The target is bacterial 4-hydroxy-tetrahydrodipicolinate synthase.

Target sequence: MNTQVFYGVMPALMTPCTADRTPDFDALVKKGHEMIEAGMSAVVYCGSMGDWPLLSDAERMEGTERLVNAGIPVVVGTGAINTKSAVAIAAHTEKVGAAGLMVIPRVLSRGSVIAAQRHHFKAILEAAPSLPAIIYNSPVYGFATRADLFFSLRAEHPNLVGFKEFGGGADLRYAAENITSQDNDVLLMVGVV

Starting minibinder: SNEEVVRLLLFAIDHFLRDNPDSDGKVGIEVAIDLKTGRRAVIVGEGGTIEEVVDELREILDELLDSDKLTDEQKDAASRALNPIIEALTQ

Here is the predicted structure of the unmutated complex.
């Protein structure tokens, strides 16, 4: 699985809006071009809880498609209200030829059990098997992906290439010791706020 | 090279802050670490103040260096990935 898109600097792009608060995809593409021309390896689109909930699924898909059709490498977030929408975003992202996925746990579901999260992750990874994917872990999701789940998914889904931790030093140490050091081909991402 | 990553990081931070004035000087930095090589990926998006980002990166590196389970080579890789970013942000 090709992970080279992840090596380098990738700005997260927000969707600009017109004065009447509709998405301005021409402005989005212009920003993407500016970043790639500066030397960025790719852009990240819809990877943030402060971004994708502001857009319809159709708007997210149009933004992704516009960036890709302009020749801009894009890593796309699959955050969504439910698994069906996350799967649709992932499938579309592969279809249009984006560069990778960022996958979060099922959110907005209190007490989510590991079997439900495994189903959610599996469905997304299967929807885009040619795209390198990174599972994001954060306290704000209400679920912590641990090593047993990660490796059960990676054994069946070779497109799962990385793990990102936002939980701070102890949680990152856990991920380094139990996930990435056990498989040196797994990319460890450190998120800070 | 470290110099190129730092240049692109500072460029991306500057453009994120210009594009998101409501962020009030806050920016997120995510660093992917290849524990085999010390190569890294950096994402710039929403987050905290630069001071908060630096403090957390230092804490994270300290946690990794304190590990009994990581090898010296893995700890060296983590240092090579994180120290140039920490240094650039604390100038």
């Amino acid at each position: 699985m090709n992970t080279q898109v992840f090596y380098g600097v990738m700005p997260a792009l927000m969707t600009p809006c017109t004065a009447d608060r509709t998405p301005d995809f021409d402005a989005l593409v212009k920003k993407g071009h500016e970043m790639i021309e500066a030397g960025m390896s790719a852009v990240v689109y819809c990877g943030s809880m402060g971004d994708w909930p502001l857009l319809s699924d159709a708007e997210r898909m149009e933004g992704t498609e516009r960036l890709v059709n302009a020749g801009i490498p894009v890593v796309v977030g699959t955050g969504a209200i439910n698994t069906k929408s996350a799967v649709a975003i992932a499938a579309h992202t592969e279809k249009v030829g984006a560069a990778g996925l960022m996958v979060i746990p099922r959110v907005l579901s209190r007490g989510s059990v590991i079997a439900a999260q495994r189903h959610h992750f599996k469905a997304i990874l299967e929807a885009a098997p040619s795209l390198p994917a990174i599972i994001y872990n954060s306290p704000v999701y209400g679920f912590a992906t641990r090593a047993d789940l990660f490796f059960s998914l990676r054994a069946e889904h070779p497109n799962l290439v990385g793990f990102k931790e936002f939980g701070g030093g102890a949680d990152l140490r856990y991920a380094a010791e139990n996930i990435t050091s056990q498989d040196n081909d797994v990319l460890l991402m450190v998120g800070v706020v | 090279s470290n110099e190129e990553v730092v240049r692109l990081l500072l460029f991306a931070i500057d453009h994120f802050l210009r594009d998101n004035p409501d962020s009030d000087g806050k920016v997120g930095i995510e660093v992917a670490i290849d524990l085999k090589t010390g190569r890294r990926a950096v994402i710039v998006g929403e987050g905290g103040t630069i001071e908060e980002v630096v403090d957390e990166l230092r804490e994270i590196l300290d946690e990794l260096l304190d590990s009994d389970k990581l090898t010296d080579e893995q700890k060296d890789a983590a240092s090579r990935a994180l120290n140039p970013i920490i240094e650039a942000l604390t100038q």

Every structure and binding outcome here is predicted by computation rather than measured.

The first step mutates the binder's alanine 41 to serine, isoleucine 43 to serine and glutamate 63 to lysine. Computed binding goes down. Ile43 lay against the target's Met10, Val44 and Met189, whereas the small, polar serine reaches only Met10. Glu63 formed a salt bridge with target Arg173, where lysine brings two positive charges together. Either loss could outweigh the new hydrogen bond from Ser41 to the backbone of target Phe6.

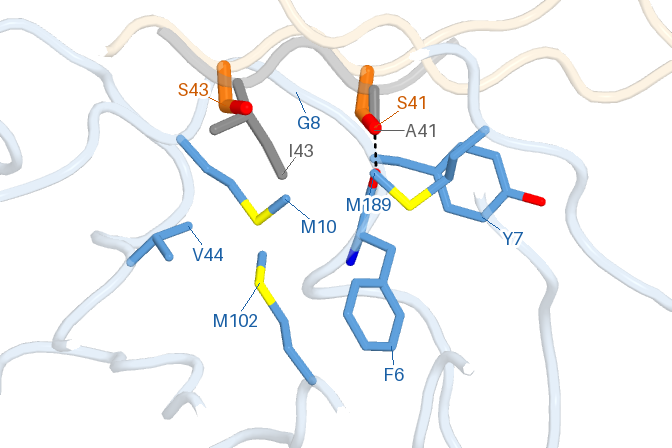
Alanine 41 and isoleucine 43 to serine near target Phe6, Met10 and Met189, with old side chains gray, new ones orange and target residues blue. Dashes in these pictures mark polar contacts in a single prediction; a bond that most other predictions lack is treated as absent in the text.

Back on the starting design, arginine 39 to valine and leucine 64 to valine leave predicted affinity about the same. The binder loop loses its hydrogen bond from Arg39 to target Gln4 and that residue's contact with target Tyr7, so these seem dispensable. Leu64 only grazed the target anyway. Neither mutation is kept.

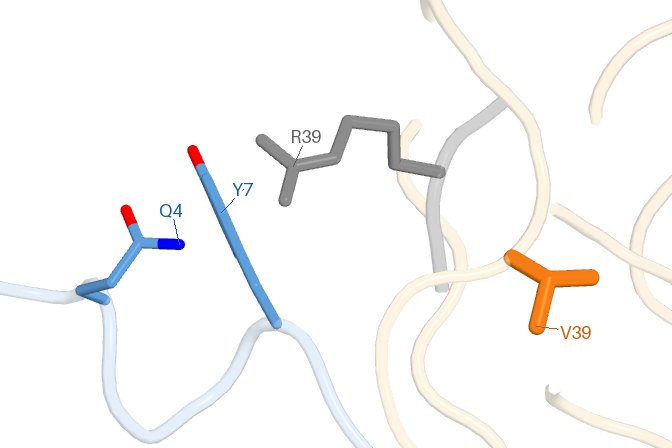
Arginine 39 to valine, beside target Gln4 and Tyr7.

Glycine 48 to phenylalanine, paired with serine 67 to arginine, is predicted to impair binding. Phe48 gains contact with target Val192 and Val193, and Arg67 forms a salt bridge with target Glu177. However, Arg67 also sits near the target's positive Arg173, which loses its salt bridge to binder Asp66. Repulsion may cost more than the new contacts return.

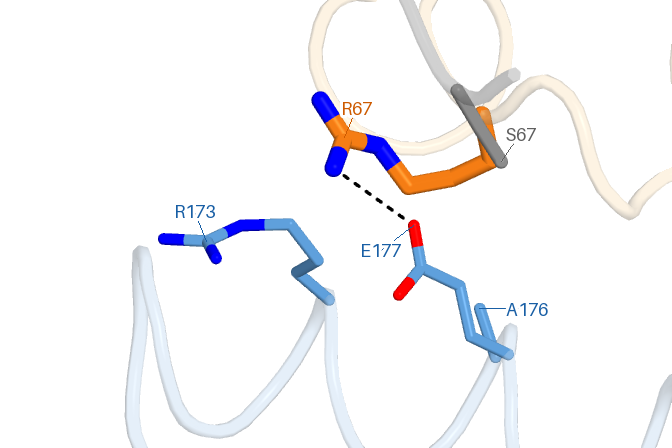
Serine 67 to arginine, near target Arg173 and Glu177.

Next come isoleucine 29 to glutamate and isoleucine 43 to valine, and predicted affinity decreases. Position 29 keeps its backbone hydrogen bond to target Val192, though glutamate generally suits a strand less well. Valine is just one carbon smaller than isoleucine, yet position 43 no longer reaches target Met189, suggesting that this hydrophobic patch needs filling.

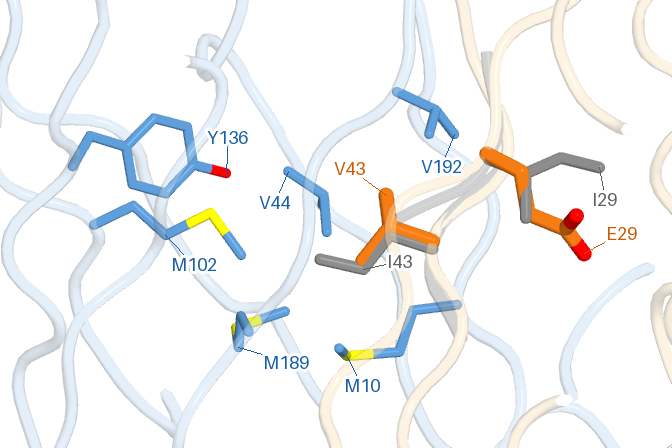
Isoleucine 43 to valine and isoleucine 29 to glutamate, with target Met10, Met189 and Val192.

For arginine 7 to phenylalanine, isoleucine 29 to methionine and valine 42 to glutamine, the predicted effect is negative. The mutated residues' contacts hardly change and offer no explanation. Nearby, binder Arg39 and Arg40 lose hydrogen bonds to target Gln4 and Gly8, perhaps because removing two strand-favoring, beta-branched residues unsettles the sheet.

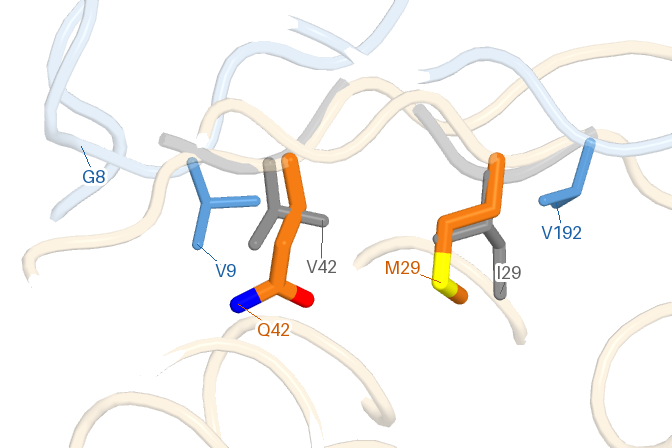
Valine 42 to glutamine and isoleucine 29 to methionine, with target Gly8, Val9 and Val192.

Still on the starting design, the next step changes valine 5 to phenylalanine, leucine 35 to tryptophan and glutamate 46 to proline. Computed binding goes up. Where Leu35 only brushed the surface from its loop, tryptophan spreads across the target's Ala176, Thr180, Ser181, Asn184 and Leu188 and hydrogen-bonds to Thr180. Phe5, in the first helix, settles against target Gly8 and Val9. Pro46 trades a hydrogen bond with target Ser48 for nonpolar contact with Met14 and Met49. Each could contribute by covering more surface, and all three enter the best design so far.

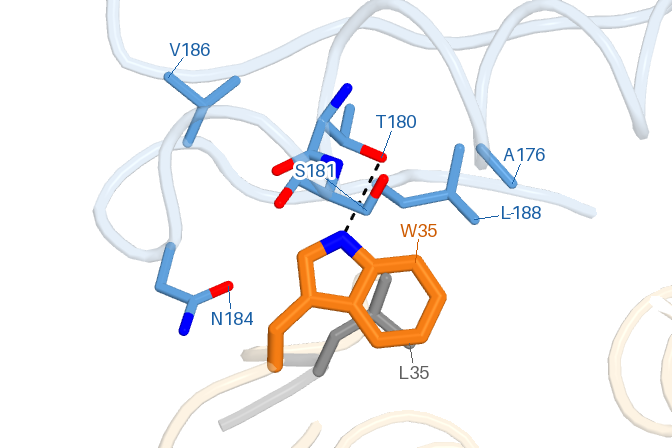
Leucine 35 to tryptophan, among target Ala176, Thr180, Asn184 and Leu188.

On that new background, glutamate 30 to lysine, valine 44 to alanine and proline 46 to alanine send predicted affinity sharply down. Lys30 loses glutamate's hydrogen bond to target Tyr136 and puts a positive side chain beside target Lys164. Ala44 keeps its backbone bond to target Ala12 but loses the one to Met10, while Ala46 leaves the methionines that proline touched. The damage may be spread over both binder strands.

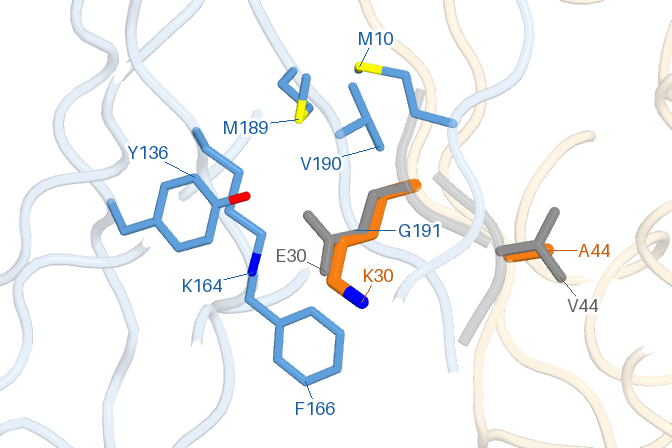
Glutamate 30 to lysine and valine 44 to alanine, near target Met10, Tyr136 and Lys164.

With histidine 15 to glutamine, isoleucine 29 to leucine and tryptophan 35 to histidine, computed binding is essentially unchanged. His35 covers less surface than tryptophan but still hydrogen-bonds to target Thr180 and touches Leu188. Gln15 adds a hydrogen bond to target Lys31, and Leu29 preserves the backbone pairing. Gains and losses may cancel, and the set is not carried forward.

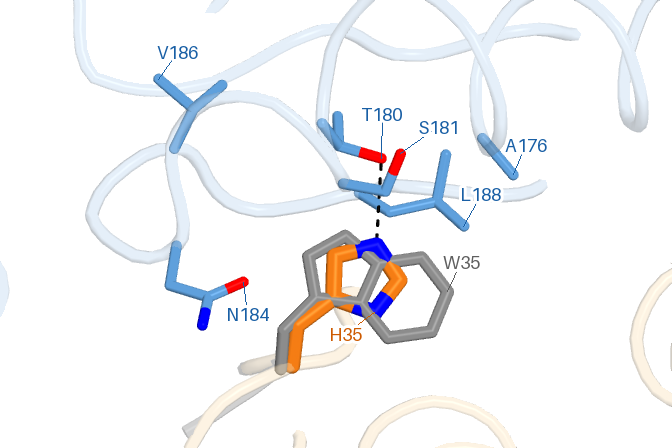
Tryptophan 35 to histidine, beside target Thr180 and Leu188.

Changing tryptophan 35 to phenylalanine, arginine 39 to threonine and valine 42 to alanine is predicted to impair binding. Like histidine, Phe35 touches target Thr180 and Leu188, but its ring cannot supply the hydrogen bond, hinting that a polar ring atom matters here. Other causes are possible: Thr39 largely withdraws from target Tyr7, and binder Arg40 loses its backbone bond to target Gly8.

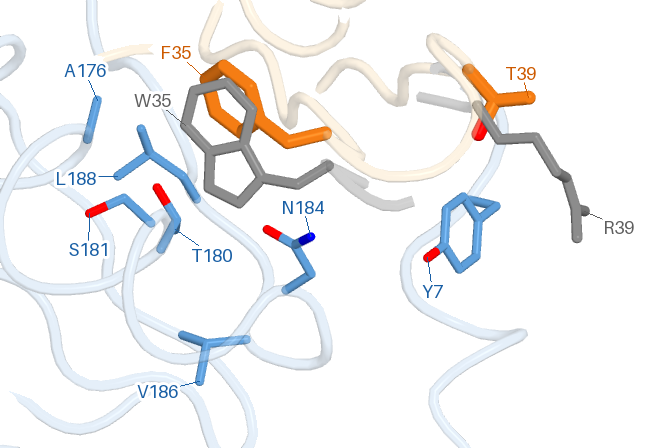
Tryptophan 35 to phenylalanine and arginine 39 to threonine, with target Tyr7, Thr180 and Leu188.

The following step takes phenylalanine 5 to leucine and alanine 32 to methionine, and computed binding goes down. Met32 extends from the first strand to the target's Tyr7, Leu187 and Met189, but Leu5 gives up most of the ring's contact with target Gly8 and Val9. That loss may dominate, or methionine may crowd a space better suited to alanine.

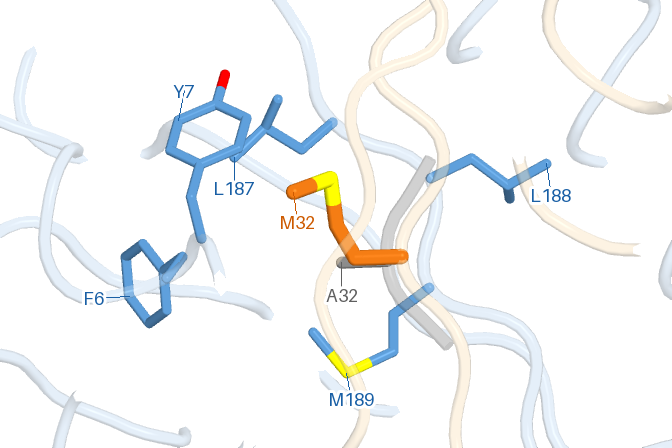
Alanine 32 to methionine, among target Tyr7, Leu187 and Met189.

After isoleucine 43 to glutamate and valine 53 to glutamate, predicted affinity decreases steeply. Glu43 finds polar partners in target Tyr136 and Lys164, but abandons Met10, Met102 and Met189, and binder Glu30 loses its own bond to Tyr136. In the second helix, Glu53 retains little of valine's contact with target Val192. Putting charges against these greasy surfaces probably costs more than a salt bridge repays.

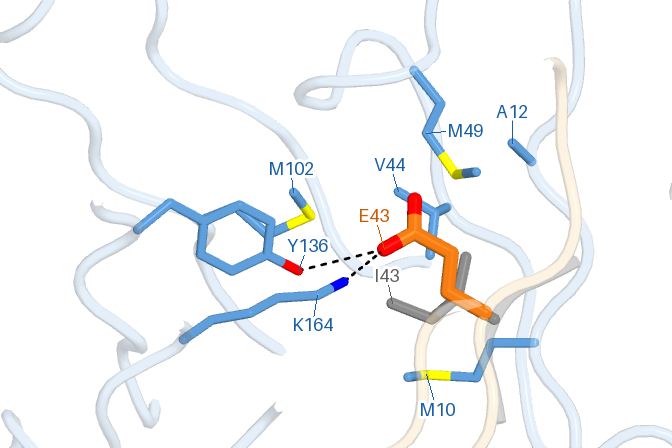
Isoleucine 43 to glutamate, near target Met10, Met102, Tyr136 and Lys164.

Histidine 15 to serine, arginine 39 to valine and isoleucine 43 to serine together have a strongly negative predicted effect. Ser15 still touches target Met35 and adds a hydrogen bond to Lys31, while Val39 stays against target Tyr7. The likeliest culprit is Ser43, which keeps only Met10 from the target's hydrophobic cluster.

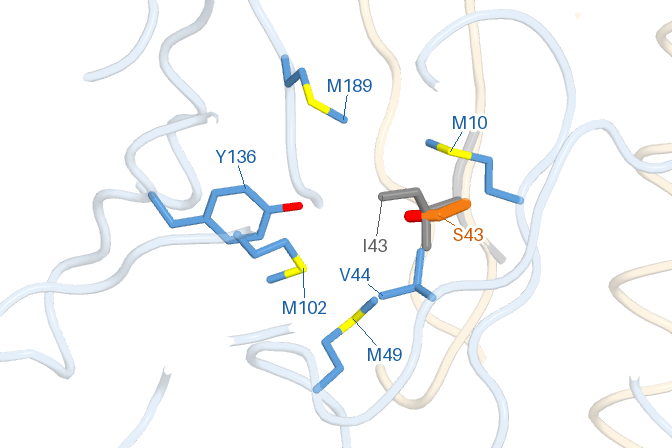
Isoleucine 43 to serine, facing target Met10, Val44, Met102 and Met189.

Leucine 8 to asparagine and histidine 15 to glutamine, both in the first helix, are predicted to improve binding. Asn8 keeps leucine's contacts with target Val9 and Gly39, adds Met40 and hydrogen-bonds to the Gly39 backbone. Gln15 stays on target Met35 while bonding to Lys31. Amide side chains seem to suit this edge, where they can both touch the surface and meet polar partners. Both mutations join the best design so far.

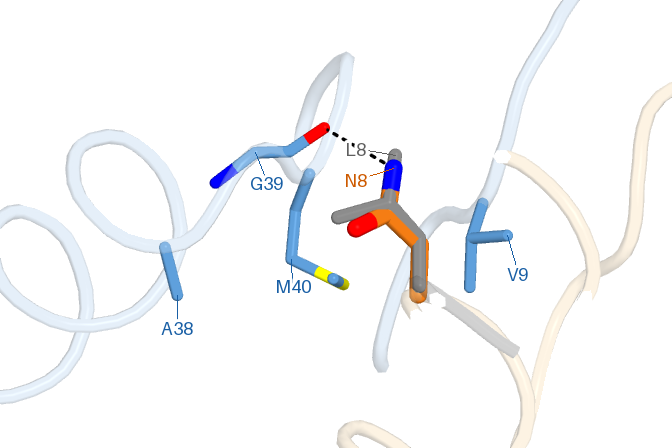
Leucine 8 to asparagine, beside target Val9, Gly39 and Met40.

From there, aspartate 34 to asparagine, arginine 39 to valine and isoleucine 43 to serine lower computed binding. Asn34 loses aspartate's hydrogen bond to target Tyr7, and Val39 only skims that ring. Ser43 scarcely reaches even target Met10, whose backbone bond to binder Val44 also disappears. Both the loop and the following strand appear to loosen.

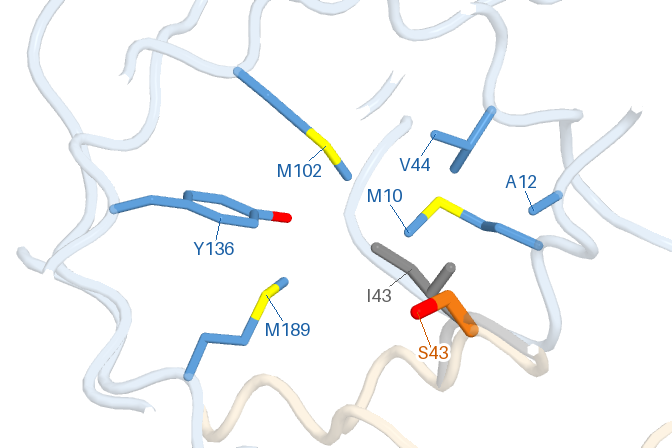
Isoleucine 43 to serine, with target Met10, Ala12, Val44 and Met189.

Predicted affinity decreases with glutamate 30 to serine, arginine 40 to glutamine and aspartate 66 to histidine. Ser30 replaces a salt bridge to target Lys164 with a hydrogen bond and no longer reaches Tyr136. His66 gives up the salt bridge to target Arg173. Since Gln40 preserves the backbone bond to target Gly8, the missing negative charges are the more plausible cause.

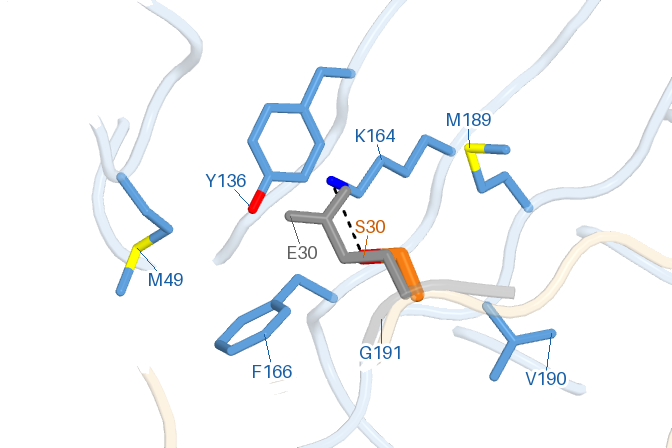
Glutamate 30 to serine, near target Tyr136, Lys164 and Met189.

Valine 31 to phenylalanine is tried with isoleucine 43 to serine, and computed binding falls a long way. Phe31 adds contact with target Val190 and Val192, but Ser43 again holds only target Met10. Binder Val44 loses its backbone bonds to target Met10 and Ala12, and binder Ile60 leaves target Val190, possibly displaced by the new ring.

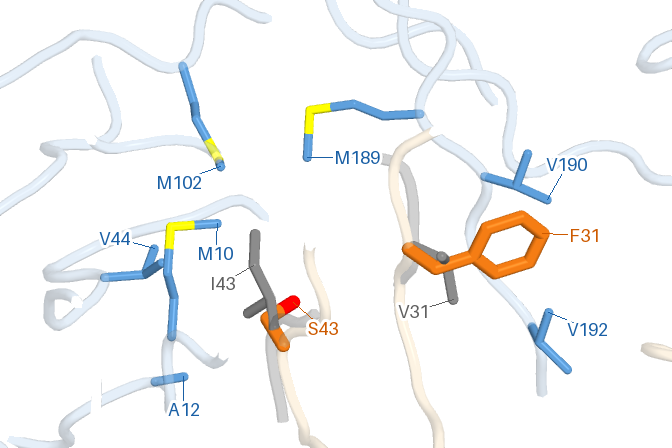
Isoleucine 43 to serine and valine 31 to phenylalanine, with target Met10, Ala12, Val190 and Val192.

With isoleucine 29 to leucine and arginine 40 to proline, predicted affinity increases. The two positions keep their backbone bonds to target Val192 and Gly8 respectively, so their direct contacts do not explain the gain. Proline can still accept a hydrogen bond through its carbonyl, and it may stiffen the loop leading into the second strand. Nearby, binder Ile33 and Val42 gain contact with target Leu188 and Val9. Both mutations are kept.

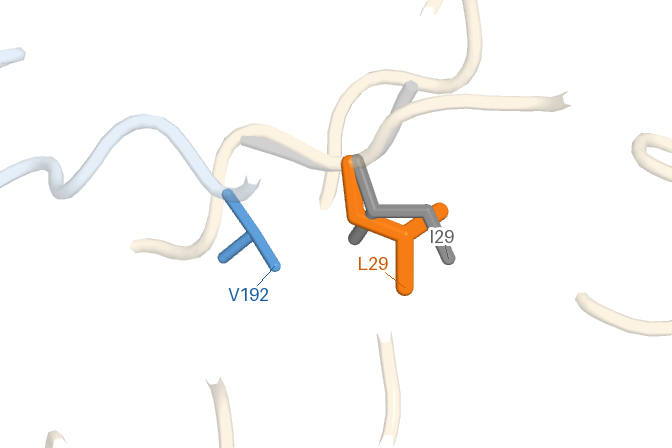
Isoleucine 29 to leucine, beside target Val192.

That makes this the best design overall, with far better predicted binding than the start: SNEEFVRNLLFAIDQFLRDNPDSDGKVGLEVAIDWKTGRPAVIVGPGGTIEEVVDELREILDELLDSDKLTDEQKDAASRALNPIIEALTQ

It carries Phe5, Asn8, Gln15, Leu29, Trp35, Pro40 and Pro46, and its interface is modelled with confidence.

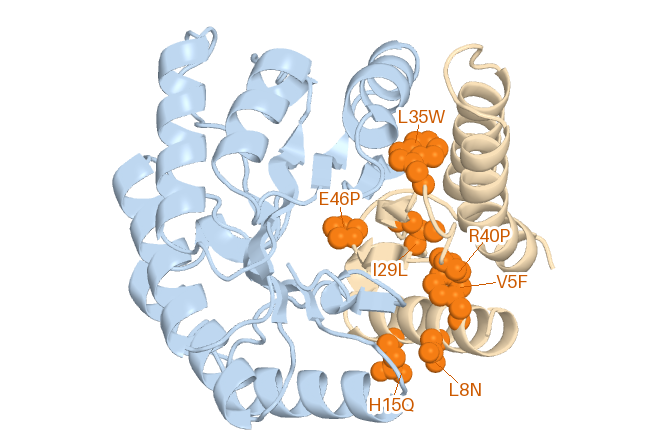
The whole final complex, with the target pale blue, the binder pale orange and side chains that differ from the start as orange spheres.

For this target, the predictions favor two binder strands paired with the target's backbone: positions 29 to 33 along target Leu188 to Val192, and 40 to 44 along target Gly8 to Ala12. Side-chain preferences are inferred, since the mutations came in groups. The most consistent is for a hydrophobic isoleucine at 43, as every step replacing it lowers computed binding. Position 35 appears to suit a ring that can hydrogen-bond to target Thr180. Acidic residues are favored at 30, facing target Lys164, and at 63 and 66, facing target Arg173.

Around that core, the predictions favor an aromatic ring at binder position 5, amides at 8 and 15, and prolines in the loops at 40 and 46. They argue against shrinking residue 43, putting charges on the hydrophobic contacts at 43 and 53, or bringing positive side chains near the target's Lys164 and Arg173, even when the change offers a new salt bridge.